Side-chain replacements in an antibody Fv against Cx9C motif-containing protein 4

The target is the mitochondrial Cx9C motif-containing protein 4 of Schizosaccharomyces pombe.

Target sequence: MVDCQKEACNLQSCIQRNQYNQGNCEKFVNDLLLCCKRWYDKNSLTGNEAPHTCPELKPLLRQLSSRNLT

Starting Fv, numbered sequentially along each chain: VH: QVQLVQSGAEVKKPGASVKVSCKGSGYTFTVSNIHWVRQAPGQRLEWIGEIFPHNGIARYNQKFKGRVTLTVDISASTAYMELSSLRSEDTAVYYCARFGYLVPEKEIWGQGTLVTVSS VL: DVVMTQSPLSLPVTPGEPASISCRSSQSLLDSLFLNNLNWYLQKPGQSPQLLIYGISNRRSGVPDRFSGSGSGTDFTLKISRVEAEDVGVYYCMQYSEALPTFGQGTKVEIK

Computed backbone of the complex, before any changes:
Amino acid sequence: MVDCQKEACNLQSCIQRNQYNQGNCEKFVNDLLLCCKRWYDKNSLTGNEAPHTCPELKPLLRQLSSRNLT
Amino acid sequence: QVQLVQSGAEVKKPGASVKVSCKGSGYTFTVSNIHWVRQAPGQRLEWIGEIFPHNGIARYNQKFKGRVTLTVDISASTAYMELSSLRSEDTAVYYCARFGYLVPEKEIWGQGTLVTVSS
Amino acid sequence: DVVMTQSPLSLPVTPGEPASISCRSSQSLLDSLFLNNLNWYLQKPGQSPQLLIYGISNRRSGVPDRFSGSGSGTDFTLKISRVEAEDVGVYYCMQYSEALPTFGQGTKVEIK
Repeated sequence: MVDCQKEACNLQSCIQRNQYNQGNCEKFVNDLLLCCKRWYDKNSLTGNEAPHTCPELKPLLRQLSSRNLT
Repeated sequence: QVQLVQSGAEVKKPGASVKVSCKGSGYTFTVSNIHWVRQAPGQRLEWIGEIFPHNGIARYNQKFKGRVTLTVDISASTAYMELSSLRSEDTAVYYCARFGYLVPEKEIWGQGTLVTVSS
Repeated sequence: DVVMTQSPLSLPVTPGEPASISCRSSQSLLDSLFLNNLNWYLQKPGQSPQLLIYGISNRRSGVPDRFSGSGSGTDFTLKISRVEAEDVGVYYCMQYSEALPTFGQGTKVEIK
């Protein structure tokens, strides 16, 4: 089961090696958001609680839309 | 239930050290940052630093660099903040907080730990 | 470091009336990939701070719609359209778009 922990860790590692400069880590932000979207697509009917690394669905969709990743 | 539970109040003398613990439960401890923030009586919240438990890498507010050390014990799902060379102005409530990128809905704070530094 | 300045520092309000709290940063806050450039917290008496508004204007789930945030650049505002007794406490703005997170001084909201 994909739980997006790897993507969250990859984002954090990027932030840390870039001296906490967010702008150099956009790829990893997108990777995490898309992983979370895949989780919701697979799990919308299962009743499983979303990973703690993922936003709630409505905020997630808003972020994807604002980044043109829909 | 997701929560952060901190160690109890401490009374210390100037020059001593204090180590405050913050135990996380109900979530995967390793993949969310733990931040430390303090609040002296009648003062604003002040950020101390953050640590990522997965790799143990921390960064600090420069004001506290050299006196504060952040660590984690992954097996106990616990973060620690140690502040050395205590002064009376270090009297404050110390909070830990879970902060994850892109997940503001998942932010949680510990209950706070009062540290009193007095002669 | 970015200095955050709140006004007023004390705000007594009559229940049912609006309230407005200003937060000004010492430099423009950049857009944040993480929606944490300007957040608002409420610290109720005897409690830890709790996040109300993140990324200037996004309400956290469960926060009543009487709370709203706005602003840009260096000037930001939290509004409560109708203050209720449960809204008492100290409100803080916080920025995390530059270097280190920094907080405003707090605004104590009281019911009169």

Every structure and binding outcome here comes from computation, and none from experiment.

The first mutant, with VH T28Q, R98L and Y101Q, is predicted to bind more weakly than the starting design, our initial reference. VH Gln28 loses threonine's hydrogen bond to target Gln5, and VH Leu98, like arginine, only grazes target His52. VH Gln101 gives up tyrosine's packing against target Leu11, Gln12 and Ile15. Uncovering this largely nonpolar patch plausibly hurts, though no replacement is isolated.

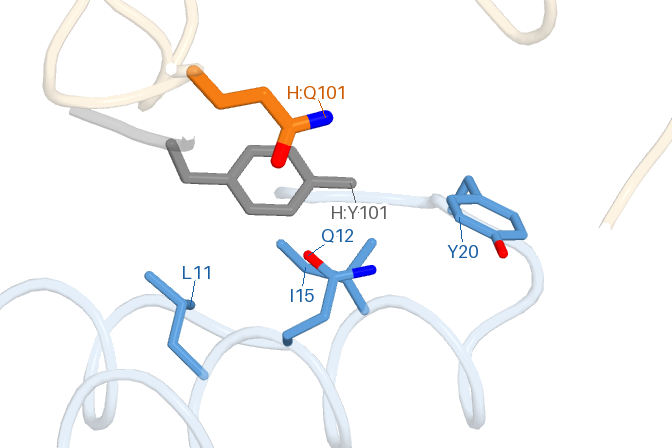
VH Y101Q, old side chain gray and new orange, with target Leu11, Gln12, Ile15 and Tyr20 in blue. Only one of the repeated predictions is pictured each time, with dashes for its possible hydrogen bonds; the text follows the consensus of the predictions, so the two can differ.

Benchmarked against the reference, VH N33L with H54L ranks about equally for predicted binding. VH Leu33 trades a hydrogen bond to target Gln12 for packing, and VH Leu54 still covers target Cys9. A new hydrogen bond from VH Tyr101 to target Gln12 may compensate.

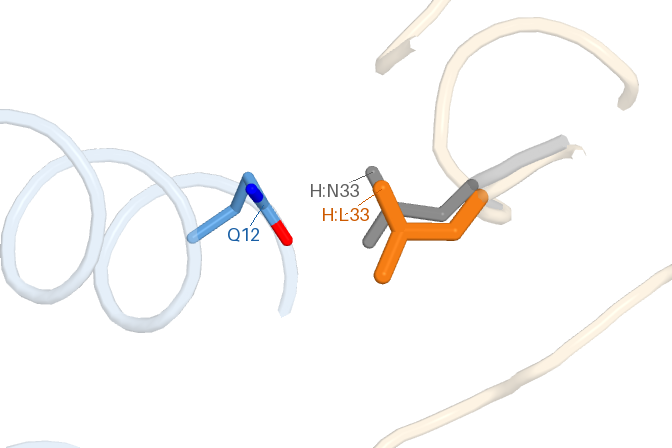
VH N33L beside target Gln12.

With VH N55Y, predicted affinity is far lower. VH Asn55 hydrogen-bonds to target Gln16, whereas the mutant cannot be placed reliably on the target. A bulky ring may not fit where the small amide does, but there are no trustworthy new contacts to check.

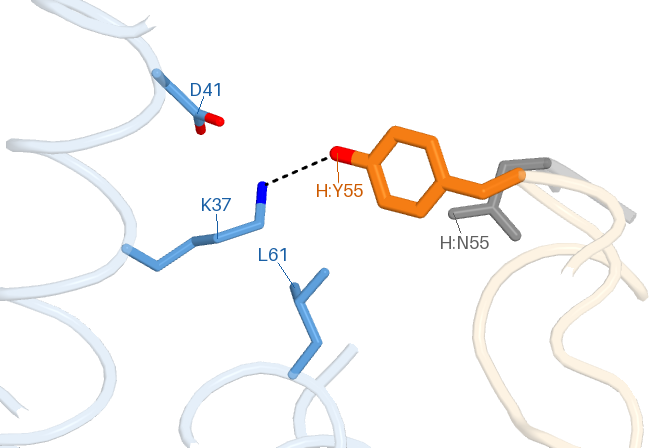
VH N55Y, with the old binder overlaid on the new pose, near target Lys37, Asp41 and Leu61.

The modelled complex bearing VH Y101F is likely no different in strength from the reference. Phenylalanine keeps tyrosine's contacts with target Leu11, Gln12 and Ile15, suggesting that the ring matters more than its hydroxyl.

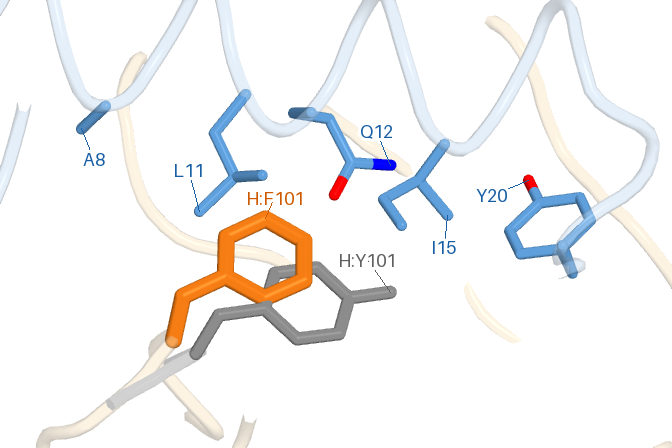
VH Y101F with target Leu11, Gln12, Ile15 and Tyr20.

The mutant combining VH L102F with VL F34G and N58Y is predicted to bind much like the reference. VH Phe102 leaves target Leu32 and Leu33, keeps Val29 and reaches Leu11 and Gln22, perhaps filling in for the missing VL Phe34 ring. VL Tyr58 turns a marginal contact with target Arg62 into packing and a hydrogen bond.

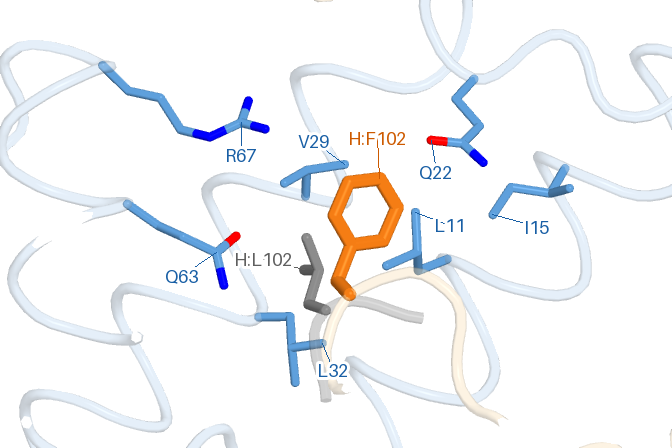
VH L102F with target Leu11, Gln22, Val29, Leu32 and Gln63.

VH F52N ranks far below the reference for predicted binding. VH Phe52 lies against target Cys9, Gln12 and Gln16. Asparagine hydrogen-bonds to both glutamines but loses the cysteine. Polar groups must shed water to pair up, so the new bonds probably cannot repay the loss of a broad ring.

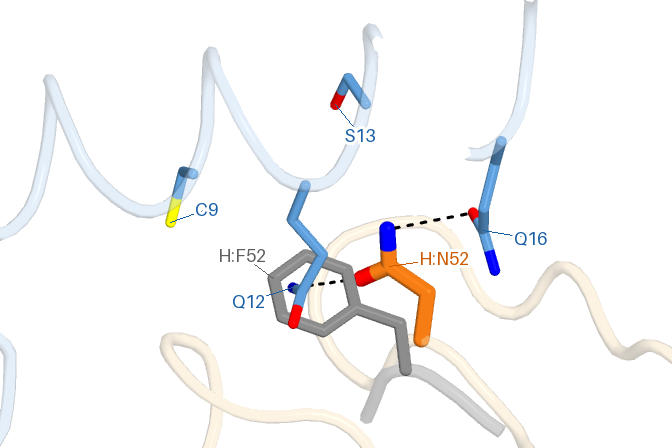
VH F52N with target Cys9, Gln12, Ser13 and Gln16.

For VH N33S with L102A, computed affinity is slightly lower. VH Ser33 loses the hydrogen bond to target Gln12. VH Ala102 gains a backbone hydrogen bond to target Gln63 but no longer reaches the nonpolar Val29, Leu32 and Leu33. Either shortening could account for the dip.

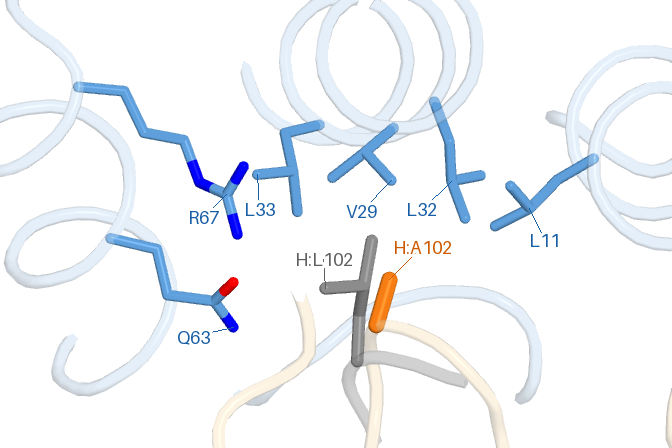
VH L102A with target Val29, Leu32, Leu33 and Gln63.

The complex bearing VH N33T and R59I with VL F34V is predicted to be looser. VH Thr33 preserves the hydrogen bond to target Gln12, while VH Ile59 contacts target Gln16 instead of Tyr20. VL Val34 keeps target Gln22 but loses Leu11, Ile15 and Val29. The cost cannot be assigned to one replacement.

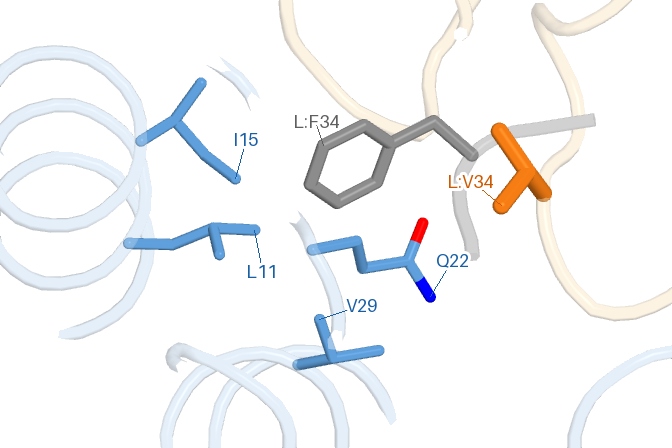
VL F34V with target Leu11, Ile15, Gln22 and Val29.

The VH H54Y mutant is predicted to be a slightly stronger binder and becomes the reference. Both rings rest on target Cys9. The larger tyrosine may cover it better, but the contacts show no clear cause.

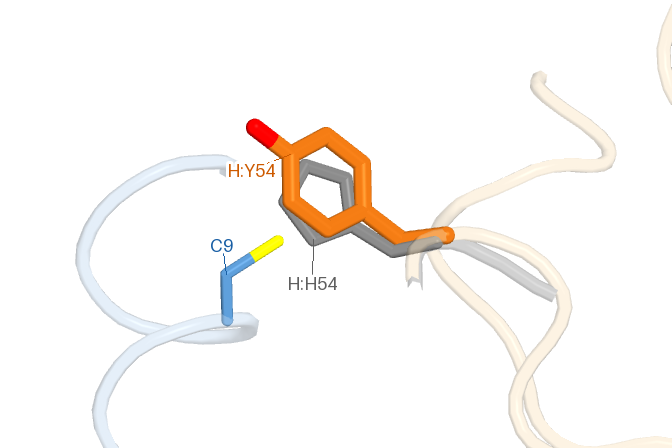
VH H54Y beside target Cys9.

Against this reference, VH K106R ranks about equally for predicted binding. Lysine only skims the target loop from Ala50 to Glu56, while arginine lies against its His52 and hydrogen-bonds to its Cys54 backbone. Lost contact between VH Leu102 and target Leu32 may offset this.

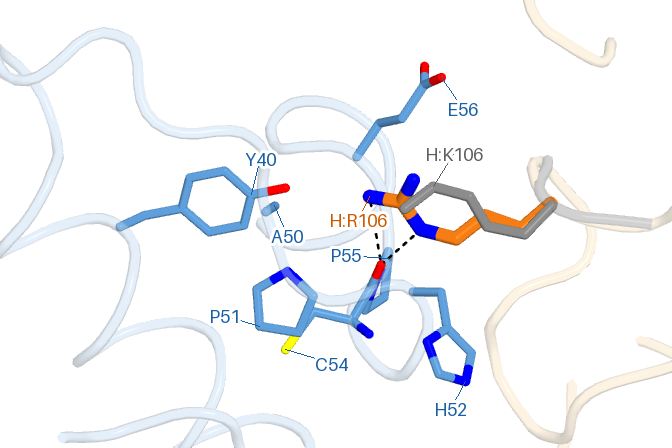
VH K106R with target His52, Cys54 and Glu56.

With VL F34G, expected affinity is about the same. Glycine abandons the ring's contacts with target Leu11, Ile15, Gln22 and Val29, while VH Phe52 and VH Ile57 gain contacts with target Gln16. A well-packed side chain can apparently be dispensable when the interface adjusts elsewhere.

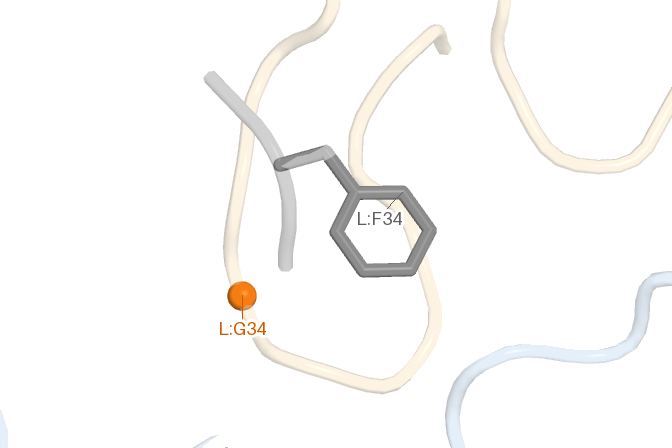
VL F34G, with the old binder overlaid on the new pose and no target residue near enough to draw.

The modelled complex with VH N33W and E50V is likely looser than the reference. VH Trp33 spreads over target Gln12, Ile15 and Tyr20, where asparagine only hydrogen-bonds to Gln12, and VH Val50 closes on target Tyr20. However, VH Leu102 loses target Val29 and Leu33, so the local gains may come at the expense of hydrophobic packing elsewhere.

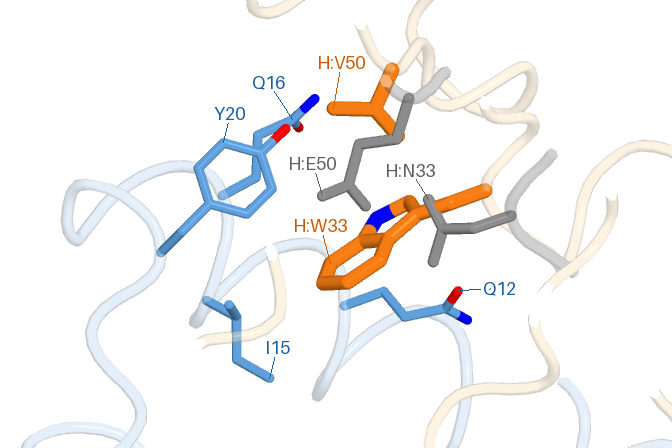
VH N33W and E50V with target Gln12, Ile15, Gln16 and Tyr20.

The mutant carrying VH S32A with VL Y96S and A99G shows essentially no change in predicted binding. VH Ala32 loses a hydrogen bond to target His52, while VL Ser96 gains a backbone one to target Gln22, possibly an even trade. VL position 99 makes no lasting contact either way.

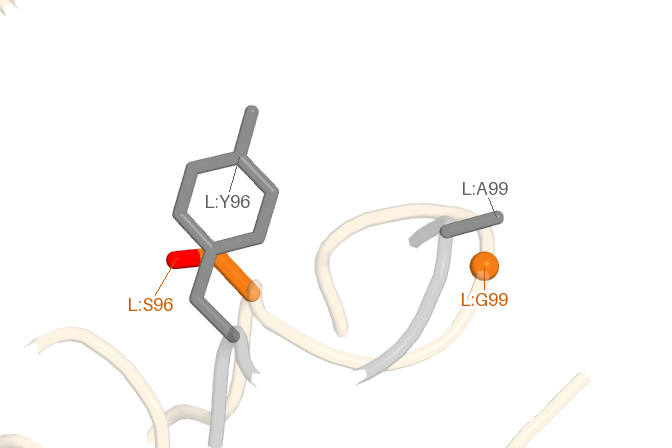
VL Y96S and A99G, with no target residue near enough to draw.

VH T28N with VL L35Q ranks about level with the reference for computed binding. VH Asn28 keeps threonine's hydrogen bonds to target Gln5 and, through the backbone, His52. VL Gln35 meets target Gln63 as leucine does, so both replacements appear to preserve their roles.

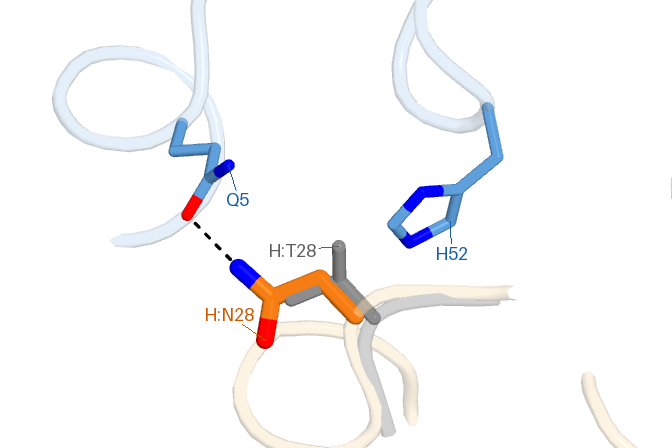
VH T28N with target Gln5 and His52.

For VH N33F with K106R, predicted affinity is higher, and this mutant becomes the reference. VH Phe33 exchanges a hydrogen bond to target Gln12 for packing across Gln12, Gln16 and Tyr20, whose flat amides and ring suit an aromatic partner. VH Arg106 again engages target His52 and Cys54. Since K106R alone is neutral, the gain points to phenylalanine, by itself or together with arginine.

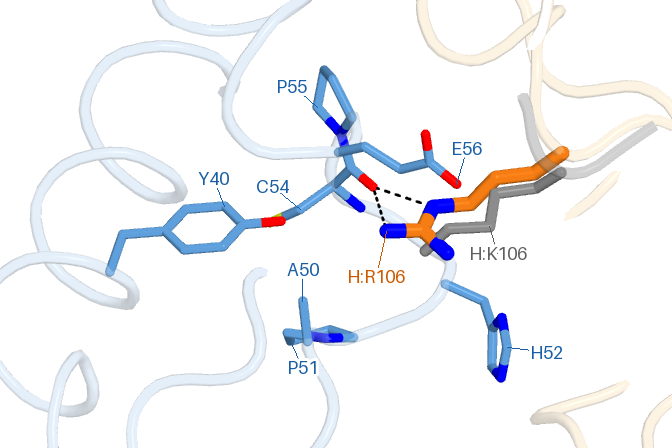
VH K106R with target Pro51, His52, Cys54 and Glu56.

The complex bearing VH F33H, I57Y and R59M is predicted to be far looser. In the reference, these three positions together cover target Gln12, Gln16 and Tyr20. The mutant has no dependable binding geometry, so contacts cannot tell us which replacement is responsible.

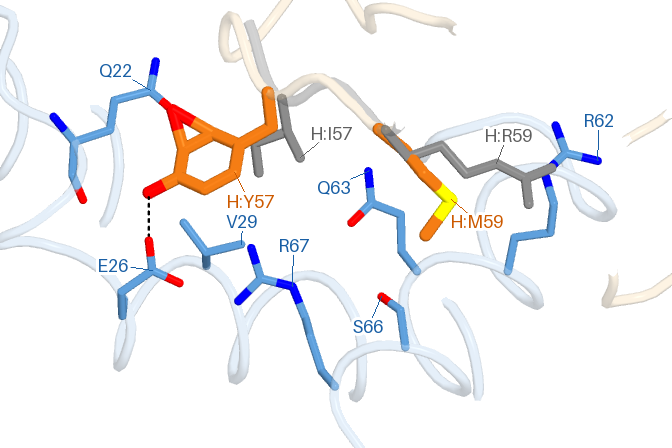
VH I57Y and R59M, with the old binder overlaid on the new pose, near target Gln22, Glu26, Arg62 and Gln63.

The mutant with VH R106L and VL L33Q is predicted to be a far weaker binder. VH Leu106 still touches target His52 but has no side-chain donor for the Cys54 backbone. VL Gln33 engages target Gln22 and Gly23 in place of Arg67. VH Leu102 and VH Val103 also lose target Val29 and Pro55, respectively, suggesting a wider disturbance from either replacement or both.

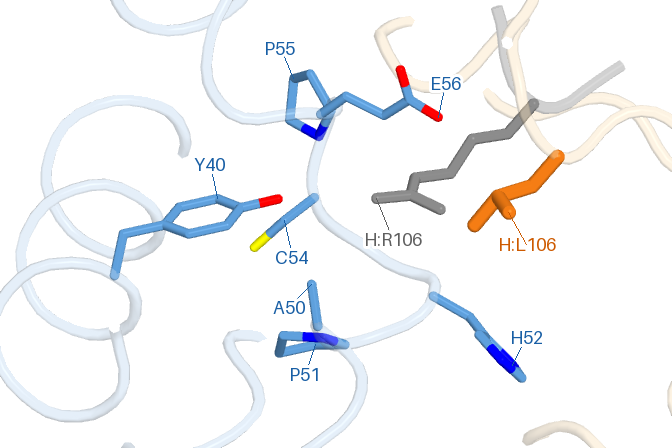
VH R106L with target His52, Cys54 and Pro55.

Compared with the reference, VH S32A ranks about equally for predicted binding. Serine and alanine both merely brush target Gln12, so the hydroxyl seems to contribute little.

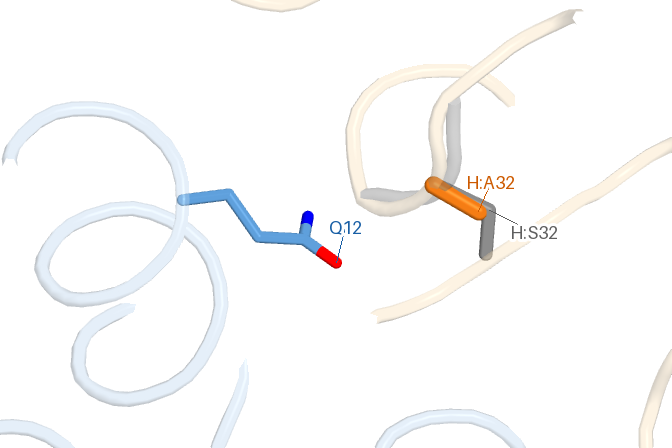
VH S32A beside target Gln12.

With VH Y54F and G100L plus VL N58Y, predicted affinity is slightly higher, and all three are kept. VH Phe54 stays on target Cys9, and VL Tyr58 swaps a hydrogen bond to target Arg62 for packing. VH Leu100 presses against target Gln12 and Thr53, where glycine hardly makes contact. Filling that space may help, though its share is not isolated.

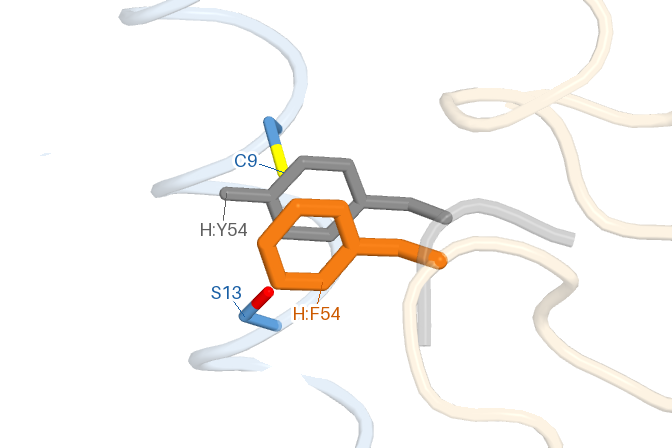
VH Y54F with target Cys9 and Ser13.

This mutant is the best design overall, carrying VH N33F, H54F, G100L and K106R with VL N58Y. It ranks far above the start for predicted binding, with a confidently modelled interface.

Final sequence: VH: QVQLVQSGAEVKKPGASVKVSCKGSGYTFTVSFIHWVRQAPGQRLEWIGEIFPFNGIARYNQKFKGRVTLTVDISASTAYMELSSLRSEDTAVYYCARFLYLVPEREIWGQGTLVTVSS VL: DVVMTQSPLSLPVTPGEPASISCRSSQSLLDSLFLNNLNWYLQKPGQSPQLLIYGISYRRSGVPDRFSGSGSGTDFTLKISRVEAEDVGVYYCMQYSEALPTFGQGTKVEIK

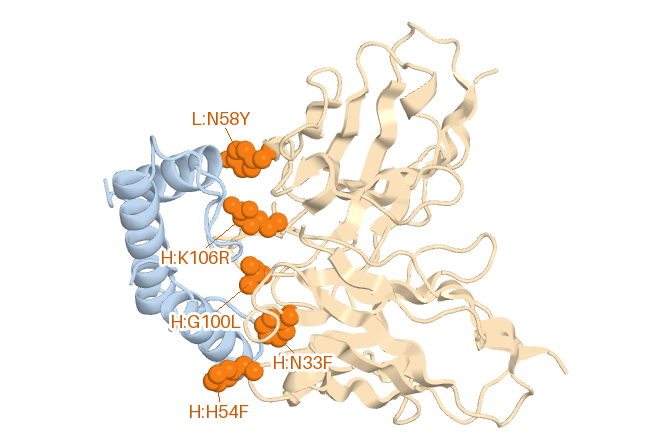
The final complex, target pale blue and binder pale orange, with side chains that differ from the start as orange spheres.

The predictions favor aromatic cover along the target's helical face from Cys9 to Gln16 and the adjoining Tyr20. That means phenylalanine at VH 33 and 52, and phenylalanine or tyrosine at VH 54 and 101, with the small amide of VH Asn55 bonding to target Gln16. They also favor a sizeable nonpolar residue at VH 102 for the patch around target Val29. The best combination adds VH Leu100 against target Gln12 and Thr53, and VH Arg106 reaching the target's Cys54 backbone. VH 32 and VL 34 tolerate smaller side chains.

The predictions disfavor asparagine at VH 52 and tyrosine at VH 55. Tryptophan at VH 33, glutamine at VH 101 or VL 33, leucine at VH 106 and loss of VH Arg59 are also suspect, though tested only in combinations. Overall, they favor well-fitted packing with a few specific hydrogen bonds over simply adding polar contacts or bulk.